Side-chain substitutions in a minibinder against a bacterial L7ae family protein

The target is a bacterial member of the ribosomal protein L7ae family.

Target sequence: MLSELKNGPKVAGVKQTKRAIGDGRAVRVFLAKDADPRVTEPVEELCREKGIAVEHVPAMKELGAACGIAVGSAVAALVH

Starting binder sequence: SPPNYDFTDLELEIIVPQLVDLAREGRVTAEVKRHARDVLAMVEASDDAELRRRGRRALERVLAQ

Modelled complex:
Amino acid sequence: MLSELKNGPKVAGVKQTKRAIGDGRAVRVFLAKDADPRVTEPVEELCREKGIAVEHVPAMKELGAACGIAVGSAVAALVH
Amino acid sequence: SPPNYDFTDLELEIIVPQLVDLAREGRVTAEVKRHARDVLAMVEASDDAELRRRGRRALERVLAQ
Repeated sequence: MLSELKNGPKVAGVKQTKRAIGDGRAVRVFLAKDADPRVTEPVEELCREKGIAVEHVPAMKELGAACGIAVGSAVAALVH
Repeated sequence: SPPNYDFTDLELEIIVPQLVDLAREGRVTAEVKRHARDVLAMVEASDDAELRRRGRRALERVLAQ
């Protein structure tokens, strides 16, 4: 849920999300439905391969706001 | 403190225009400038010379407001 993302430790962007997945720190990954699939599809495939929960959110703007950044984000992760 | 985000070149191509649009709307807050500085650092680290040139030009205008 986006409320968990707003209130908890998180990362934004493909690079930090992939790093968190590889390090075993990713709890859940969030992908924006209006994002360029060239950005989101490789991350979704990685999550499937690693068994990481994925939540699709309506818009990049909403995901960026949940991460506390001024811009939209295609990808973010809740981390431990 | 260090930013908790790090964007690829493809993401930067999307994000830089968003910051420019905020500047055109007159919405360049201190928070927007902080994010613009972080994004500029990522642009400058890119291996793509055209992204560096375009991104630098755009983001320096944002930061000048």

All structures and binding effects described here are computational predictions, not measurements.

1. The starting binder serves as the parent sequence and receives H35R. Its H35, in helix 2, lies against target I69 and A70 and hydrogen-bonds to the A70 backbone. The variant's predicted binding parallels that of the parent sequence, which is retained. R35 still touches I69 but bonds to the target G68 backbone instead, while binder D6 loses its backbone hydrogen bond with target A12. The longer side chain seems to trade one backbone partner for another without net gain.

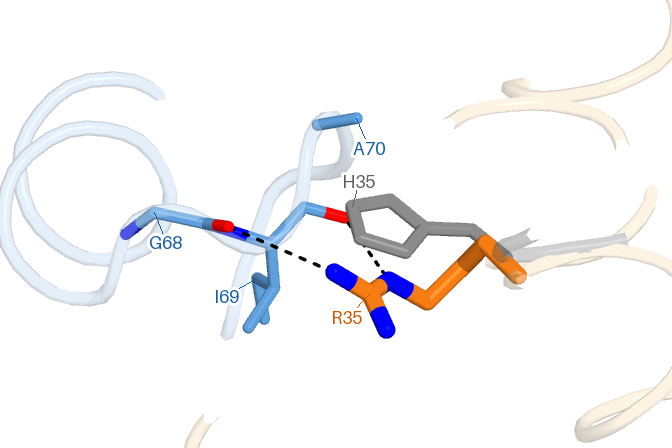
H35R near target G68, I69 and A70, with the old side chain in gray, the new one in orange and target residues in blue. In every panel, a dashed line is a polar contact in that particular model; the text goes by what most predictions agree on, which may be fewer bonds.

2. The substitution F7E alters a binder loop residue that rests on target G13 and hydrogen-bonds through its backbone to target K15. The predicted outcome for binding is a decline. The variant cannot be placed reliably, so its contacts are unknown. A carboxylate is probably a poor replacement for a ring that covers the flat surface at a glycine.

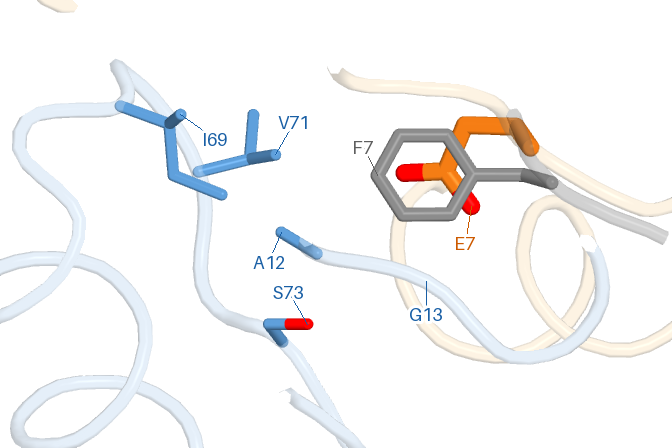
F7E with target A12, G13, I69, V71 and S73.

3. E11M + Q18K + L22F changes binder helix 1. E11 contacts target G13, V14 and V39 and hydrogen-bonds to the V14 backbone; Q18 contacts target V71 and bonds to the G72 backbone; L22 grazes target A70. With these substitutions, the complex is expected to be less stable. No dependable binding geometry emerges. Disrupting the two hydrogen bonds is a plausible cause, but no single substitution can be blamed.

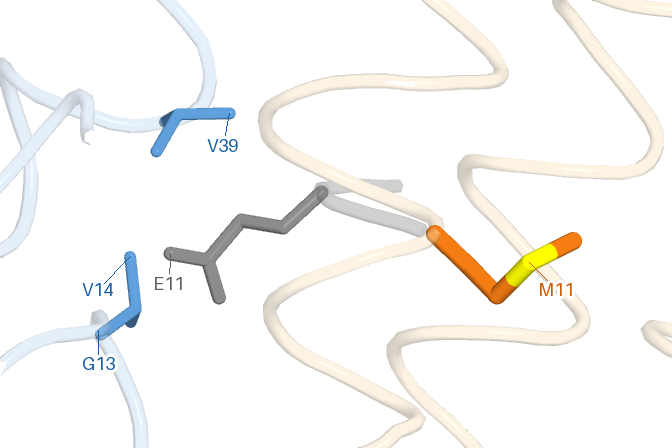
E11M with target G13, V14 and V39.

4. Q18I alone replaces the helix 1 glutamine that touches target V71 and bonds to the G72 backbone. Modelled binding matches that of the parent sequence, which stays in place. I18 keeps the V71 contact without the hydrogen bond, and binder H35 gains a bond to the target G68 backbone. That gain, or nonpolar contact with the valine, may offset the loss.

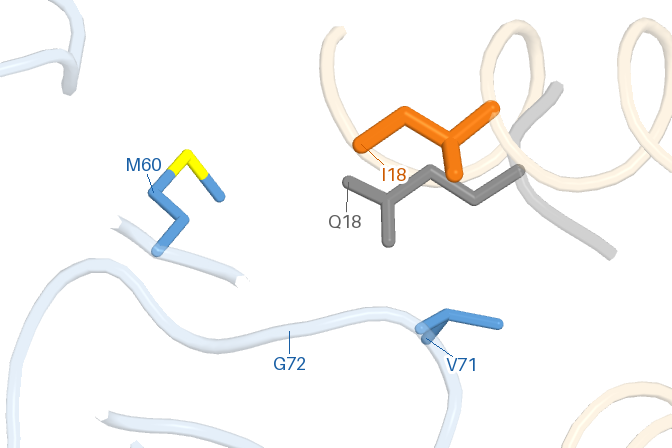
Q18I with target M60, V71 and G72.

5. E11D shortens the binder glutamate that sits against target G13, V14 and V39 and bonds to the V14 backbone. The computed result is a decline in binding, and the variant's position on the target is uncertain. Because aspartate keeps the charge, reach appears to matter: one methylene fewer may leave the carboxylate short of its backbone partner.

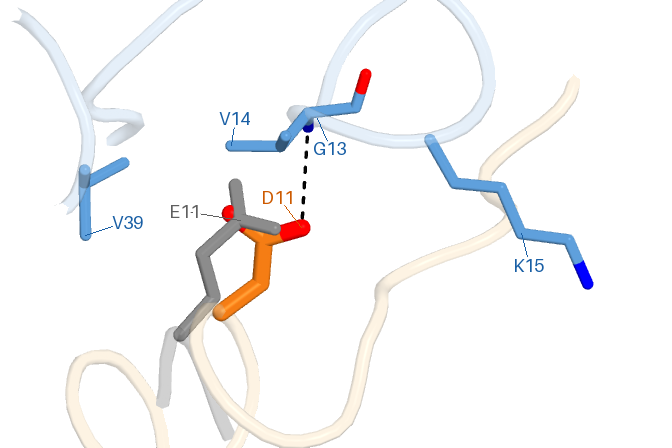
E11D with target G13, V14, K15 and V39.

6. Y5F removes the hydroxyl from a binder loop tyrosine lying on target A12 and I69. The complex is predicted to be about as stable as before, and the substitution is not adopted. F5 touches the same two residues, suggesting that the ring supplies most of this contact.

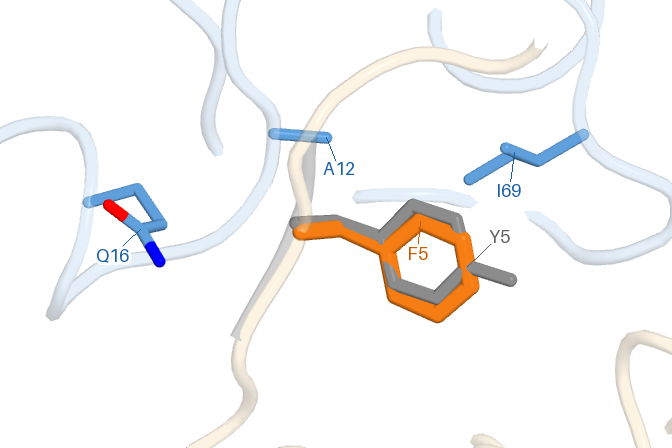
Y5F with target A12, Q16 and I69.

7. D6P + E11D + I15V spans the binder's N-terminal loop and helix 1. D6 shares a backbone hydrogen bond with target A12 and touches K15 and Q16; binder E11 bonds to target V14; binder I15 contacts target V71. The variant underperforms the parent sequence in predicted binding and has no well-defined placement. Proline lacks a backbone amide hydrogen and could disturb the pairing with A12, but E11D is already unfavorable alone and may suffice to explain the result.

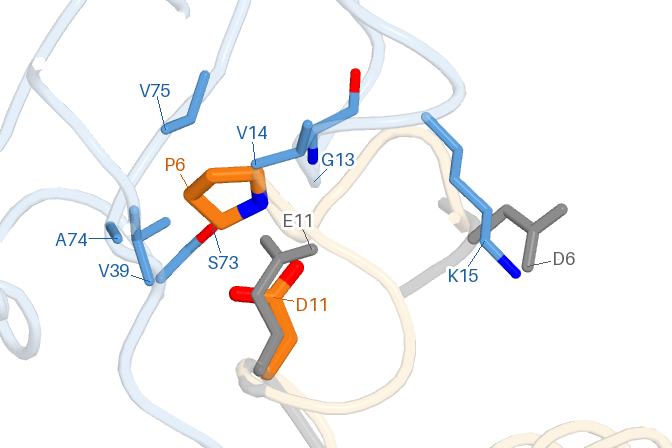
E11D and D6P, laid onto the parent sequence's pose, with target G13, V14, K15, V39, S73, A74 and V75.

8. H35Q replaces the helix 2 histidine that contacts target I69 and A70 and bonds to the A70 backbone. The predicted outcome is an improvement, and this design becomes the parent sequence. Q35 preserves those interactions, and binder L22 now settles against target A70. A flexible, neutral amide may satisfy the backbone while allowing a closer fit than histidine or arginine does.

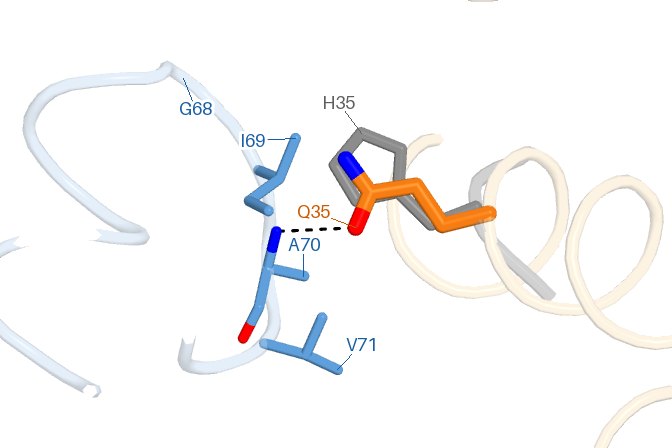
H35Q with target G68, I69, A70 and V71.

9. N4Y + Y5R + T8D alters the binder's N-terminal loop. N4 hydrogen-bonds to the backbone of target K10 and A12, Y5 lies on target A12 and I69, and T8 touches target V14 and K15. If the binder acquires all three, the complex is expected to be less stable. New contacts cannot be assigned with confidence. Placing charges beside nonpolar target side chains may be costly, although the individual effects are not separable.

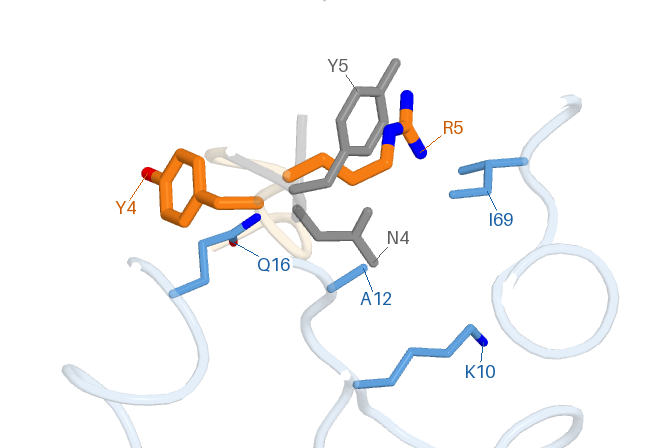
N4Y and Y5R with target K10, A12, Q16 and I69.

10. A58Q changes a residue in binder helix 3 that has no consistent contact with the target. The variant outperforms the parent sequence in predicted binding and replaces it, carrying H35Q + A58Q forward. Q58 makes no consistent contact either, so the interface contacts do not explain the gain.

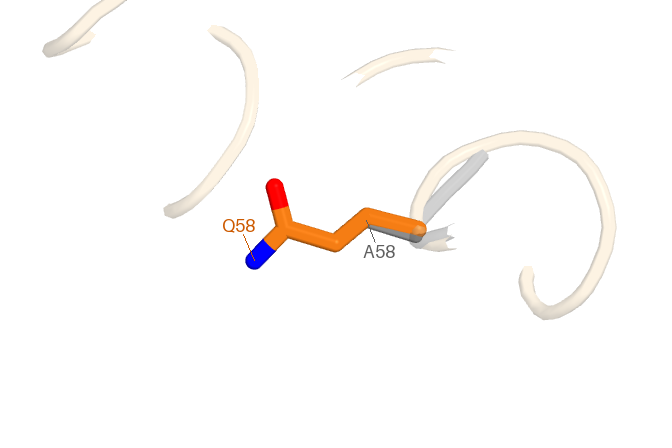
A58Q, with no target residue close enough to be drawn.

11. E11K reverses the charge of the binder residue that meets target G13, V14 and V39. The modelled outcome is a large decline in binding, with no reliable bound arrangement. Target V14 begins a helix, where exposed backbone amides generally favor a negatively charged hydrogen-bond acceptor. Glutamate probably fills that role, which lysine cannot.

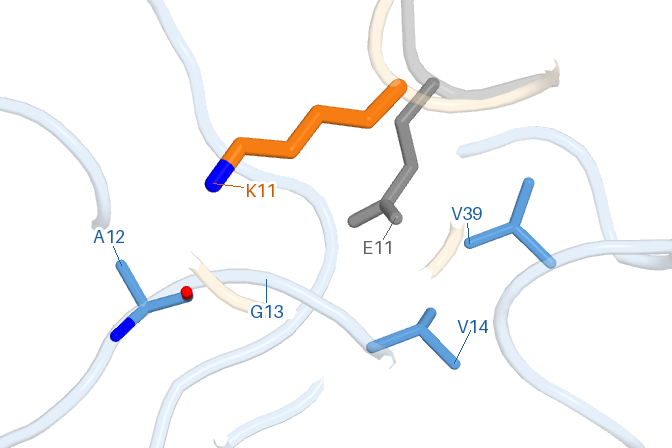
E11K, laid onto the parent sequence's pose, with target A12, G13, V14 and V39.

12. V32M lengthens a side chain in binder helix 2 that only brushes target A70. The resulting complex is predicted to be less stable. M32 remains at the margin of A70, while binder Q18 loses its contact with target V71. The longer side chain may shift the neighboring interface without adding anything in return.

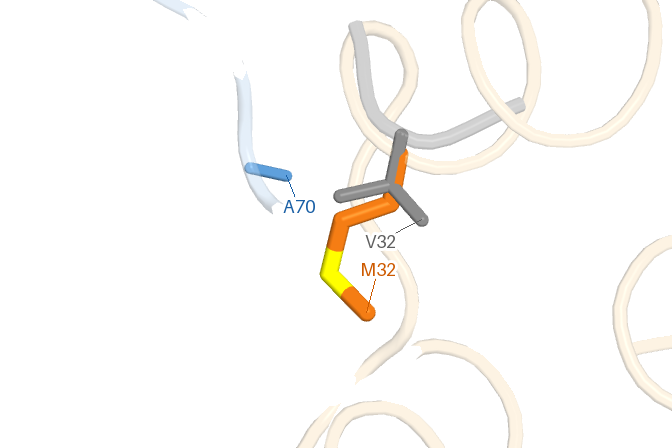
V32M with target A70.

13. E11Y puts an aromatic ring where the binder glutamate contacts target G13, V14 and V39. The variant's computed binding falls far below that of the parent sequence, and its contacts are unresolved. Tyrosine can form hydrogen bonds, but its bulky, neutral ring probably cannot reproduce the carboxylate's fit at the V14 backbone.

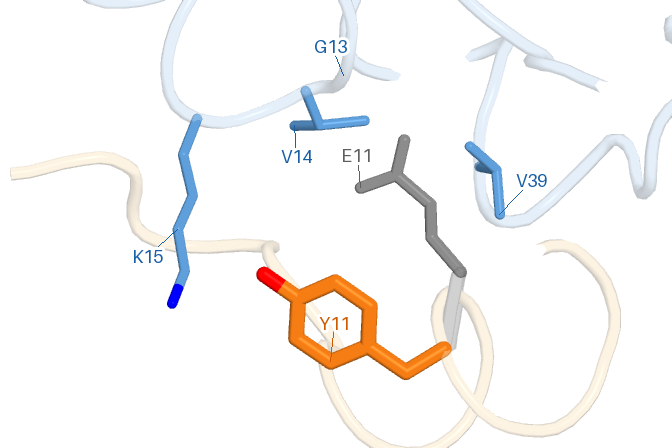
E11Y, laid onto the parent sequence's pose, with target G13, V14, K15 and V39.

14. Y5M exchanges the binder loop ring lying on target A12 and I69 for a flexible chain. The predicted effect on binding is a decline. M5 keeps I69 but loses A12, although binder D6 gains a backbone hydrogen bond with target K15. A broad ring seems better able to span both nonpolar residues.

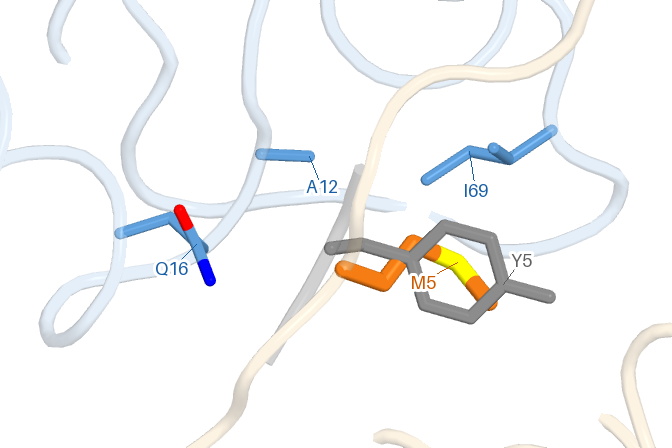
Y5M with target A12, Q16 and I69.

15. Y5F, at the same contact with target A12 and I69, is now made in the binder carrying H35Q + A58Q. The complex is expected to be less stable, whereas the substitution is neutral in design 6. F5 again touches both residues, so the contacts leave the difference unexplained. Any benefit of the hydroxyl may depend on the rest of the sequence.

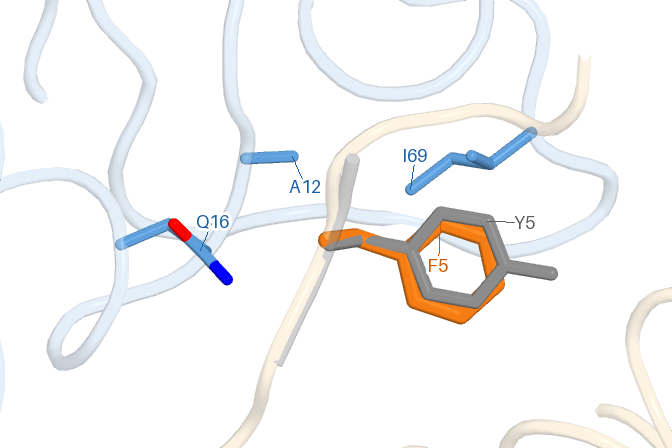
Y5F with target A12, Q16 and I69.

16. E11L places a nonpolar side chain where the binder glutamate touches target G13, V14 and V39 and bonds to the V14 backbone. In predicted binding, the variant underperforms the parent sequence by a wide margin, and no trustworthy placement is found. Leucine might suit the two valines but cannot accept the hydrogen bond, which supports the inference that this polar interaction is central.

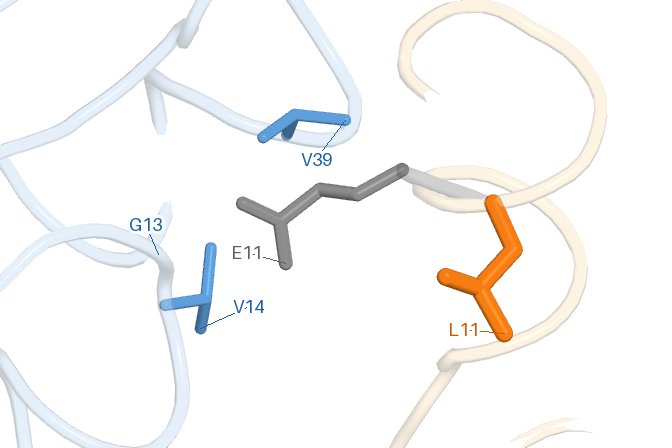
E11L, laid onto the parent sequence's pose, with target G13, V14 and V39.

17. I15V + L19F + R61A changes two helix 1 residues that contact target V71, along with R61 in helix 3, which has no persistent target contact. The computed outcome is an improvement, and all three enter the parent sequence. Binder F19 rests on V71, V15 only skims target V71 and G72, and binder Q35 loses its packing against target A70. The larger ring may compensate for the smaller valine, but the gain cannot be assigned to any one substitution.

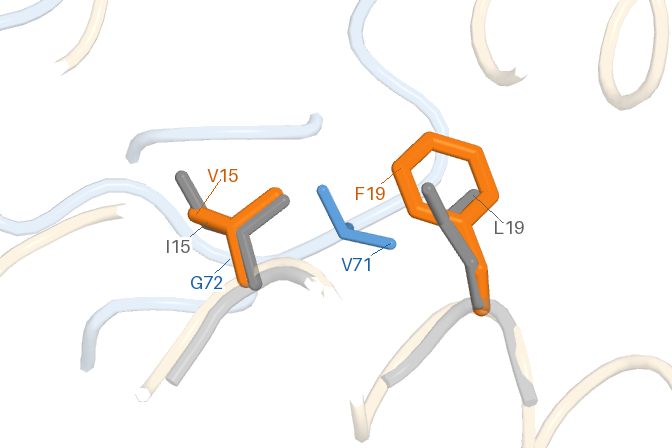
I15V and L19F with target V71 and G72.

18. D47E lengthens an acidic binder loop residue with no regular target partner. The complex is predicted to be about as stable as before, so the parent sequence stands. E47 likewise finds no partner, which may explain the neutral result, and a hydrogen bond from the binder P3 backbone to target Q16 disappears without evident cost.

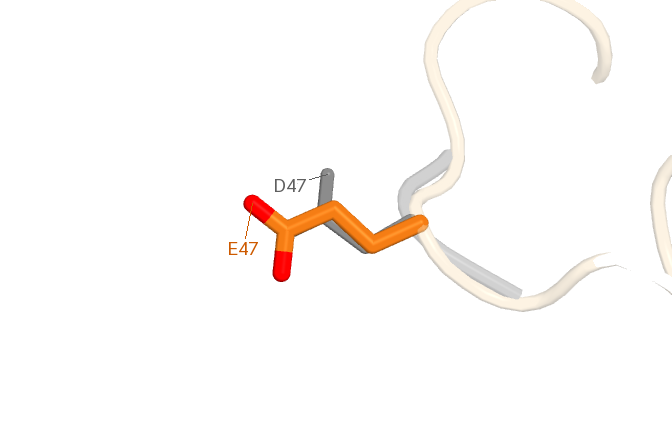
D47E, with no target residue close enough to be drawn.

19. E13L removes a charge from a position in binder helix 1 that lacks sustained target contact. The variant's modelled binding parallels that of the parent sequence, which is kept. L13 does not engage the target, and the bond between binder P3 and target Q16 is again lost, suggesting that neither this position nor that bond contributes much.

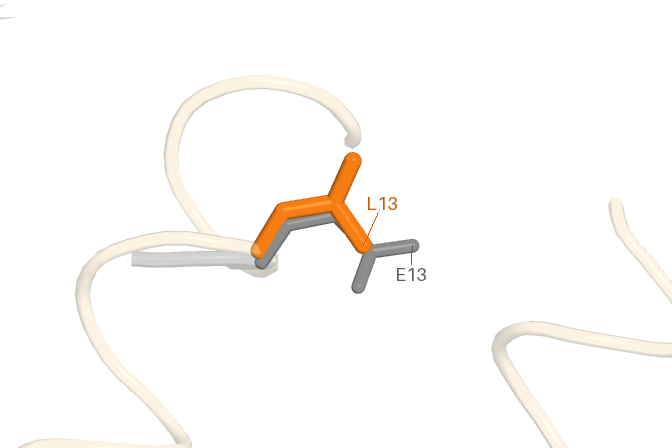
E13L, with no target residue close enough to be drawn.

The best design overall is design 17, which carries I15V + L19F + H35Q + A58Q + R61A. Its predicted binding is far better than that of the starting binder, and its interface is modelled with confidence.

Final binder sequence: SPPNYDFTDLELEIVVPQFVDLAREGRVTAEVKRQARDVLAMVEASDDAELRRRGRRQLEAVLAQ

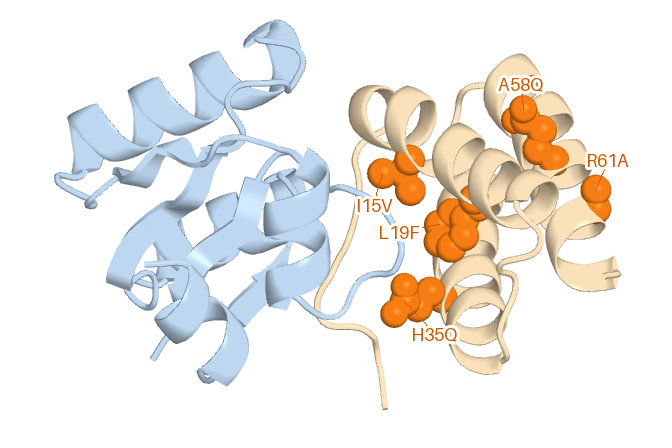
The final complex, with the target in pale blue, the binder in pale orange and side chains that differ from the start as orange spheres.

The predictions most strongly favor glutamate at binder position 11, where its length and charge appear to suit the backbone of target V14. Aspartate weakens predicted binding, and lysine, tyrosine and leucine weaken it greatly. Nearby, binder L10 contacts target R38 and V39, and binder I14 meets target M60. The predictions also favor preserving the binder's N-terminal loop, with N4 and D6 pairing with the backbone of target A12, tyrosine at position 5 spanning target A12 and I69, phenylalanine at 7 covering target G13, and T8 against target V14 and K15. Both designs that introduce new charges into this loop fare worse.

Along the target loop from G68 to G72, the predictions favor nonpolar contact combined with neutral hydrogen bonding to the backbone. Binder F19 and L22 lie on target V71 and A70, respectively. Glutamine at binder position 35, bonded to target G68 and A70, is preferred to histidine or arginine, while position 18 accepts either glutamine or isoleucine in the starting binder. Methionine at position 5 or 32 is best avoided. Outside the interface, the substitutions at binder positions 13 and 47 make little predicted difference, whereas glutamine at 58 is favored for reasons the contacts do not reveal.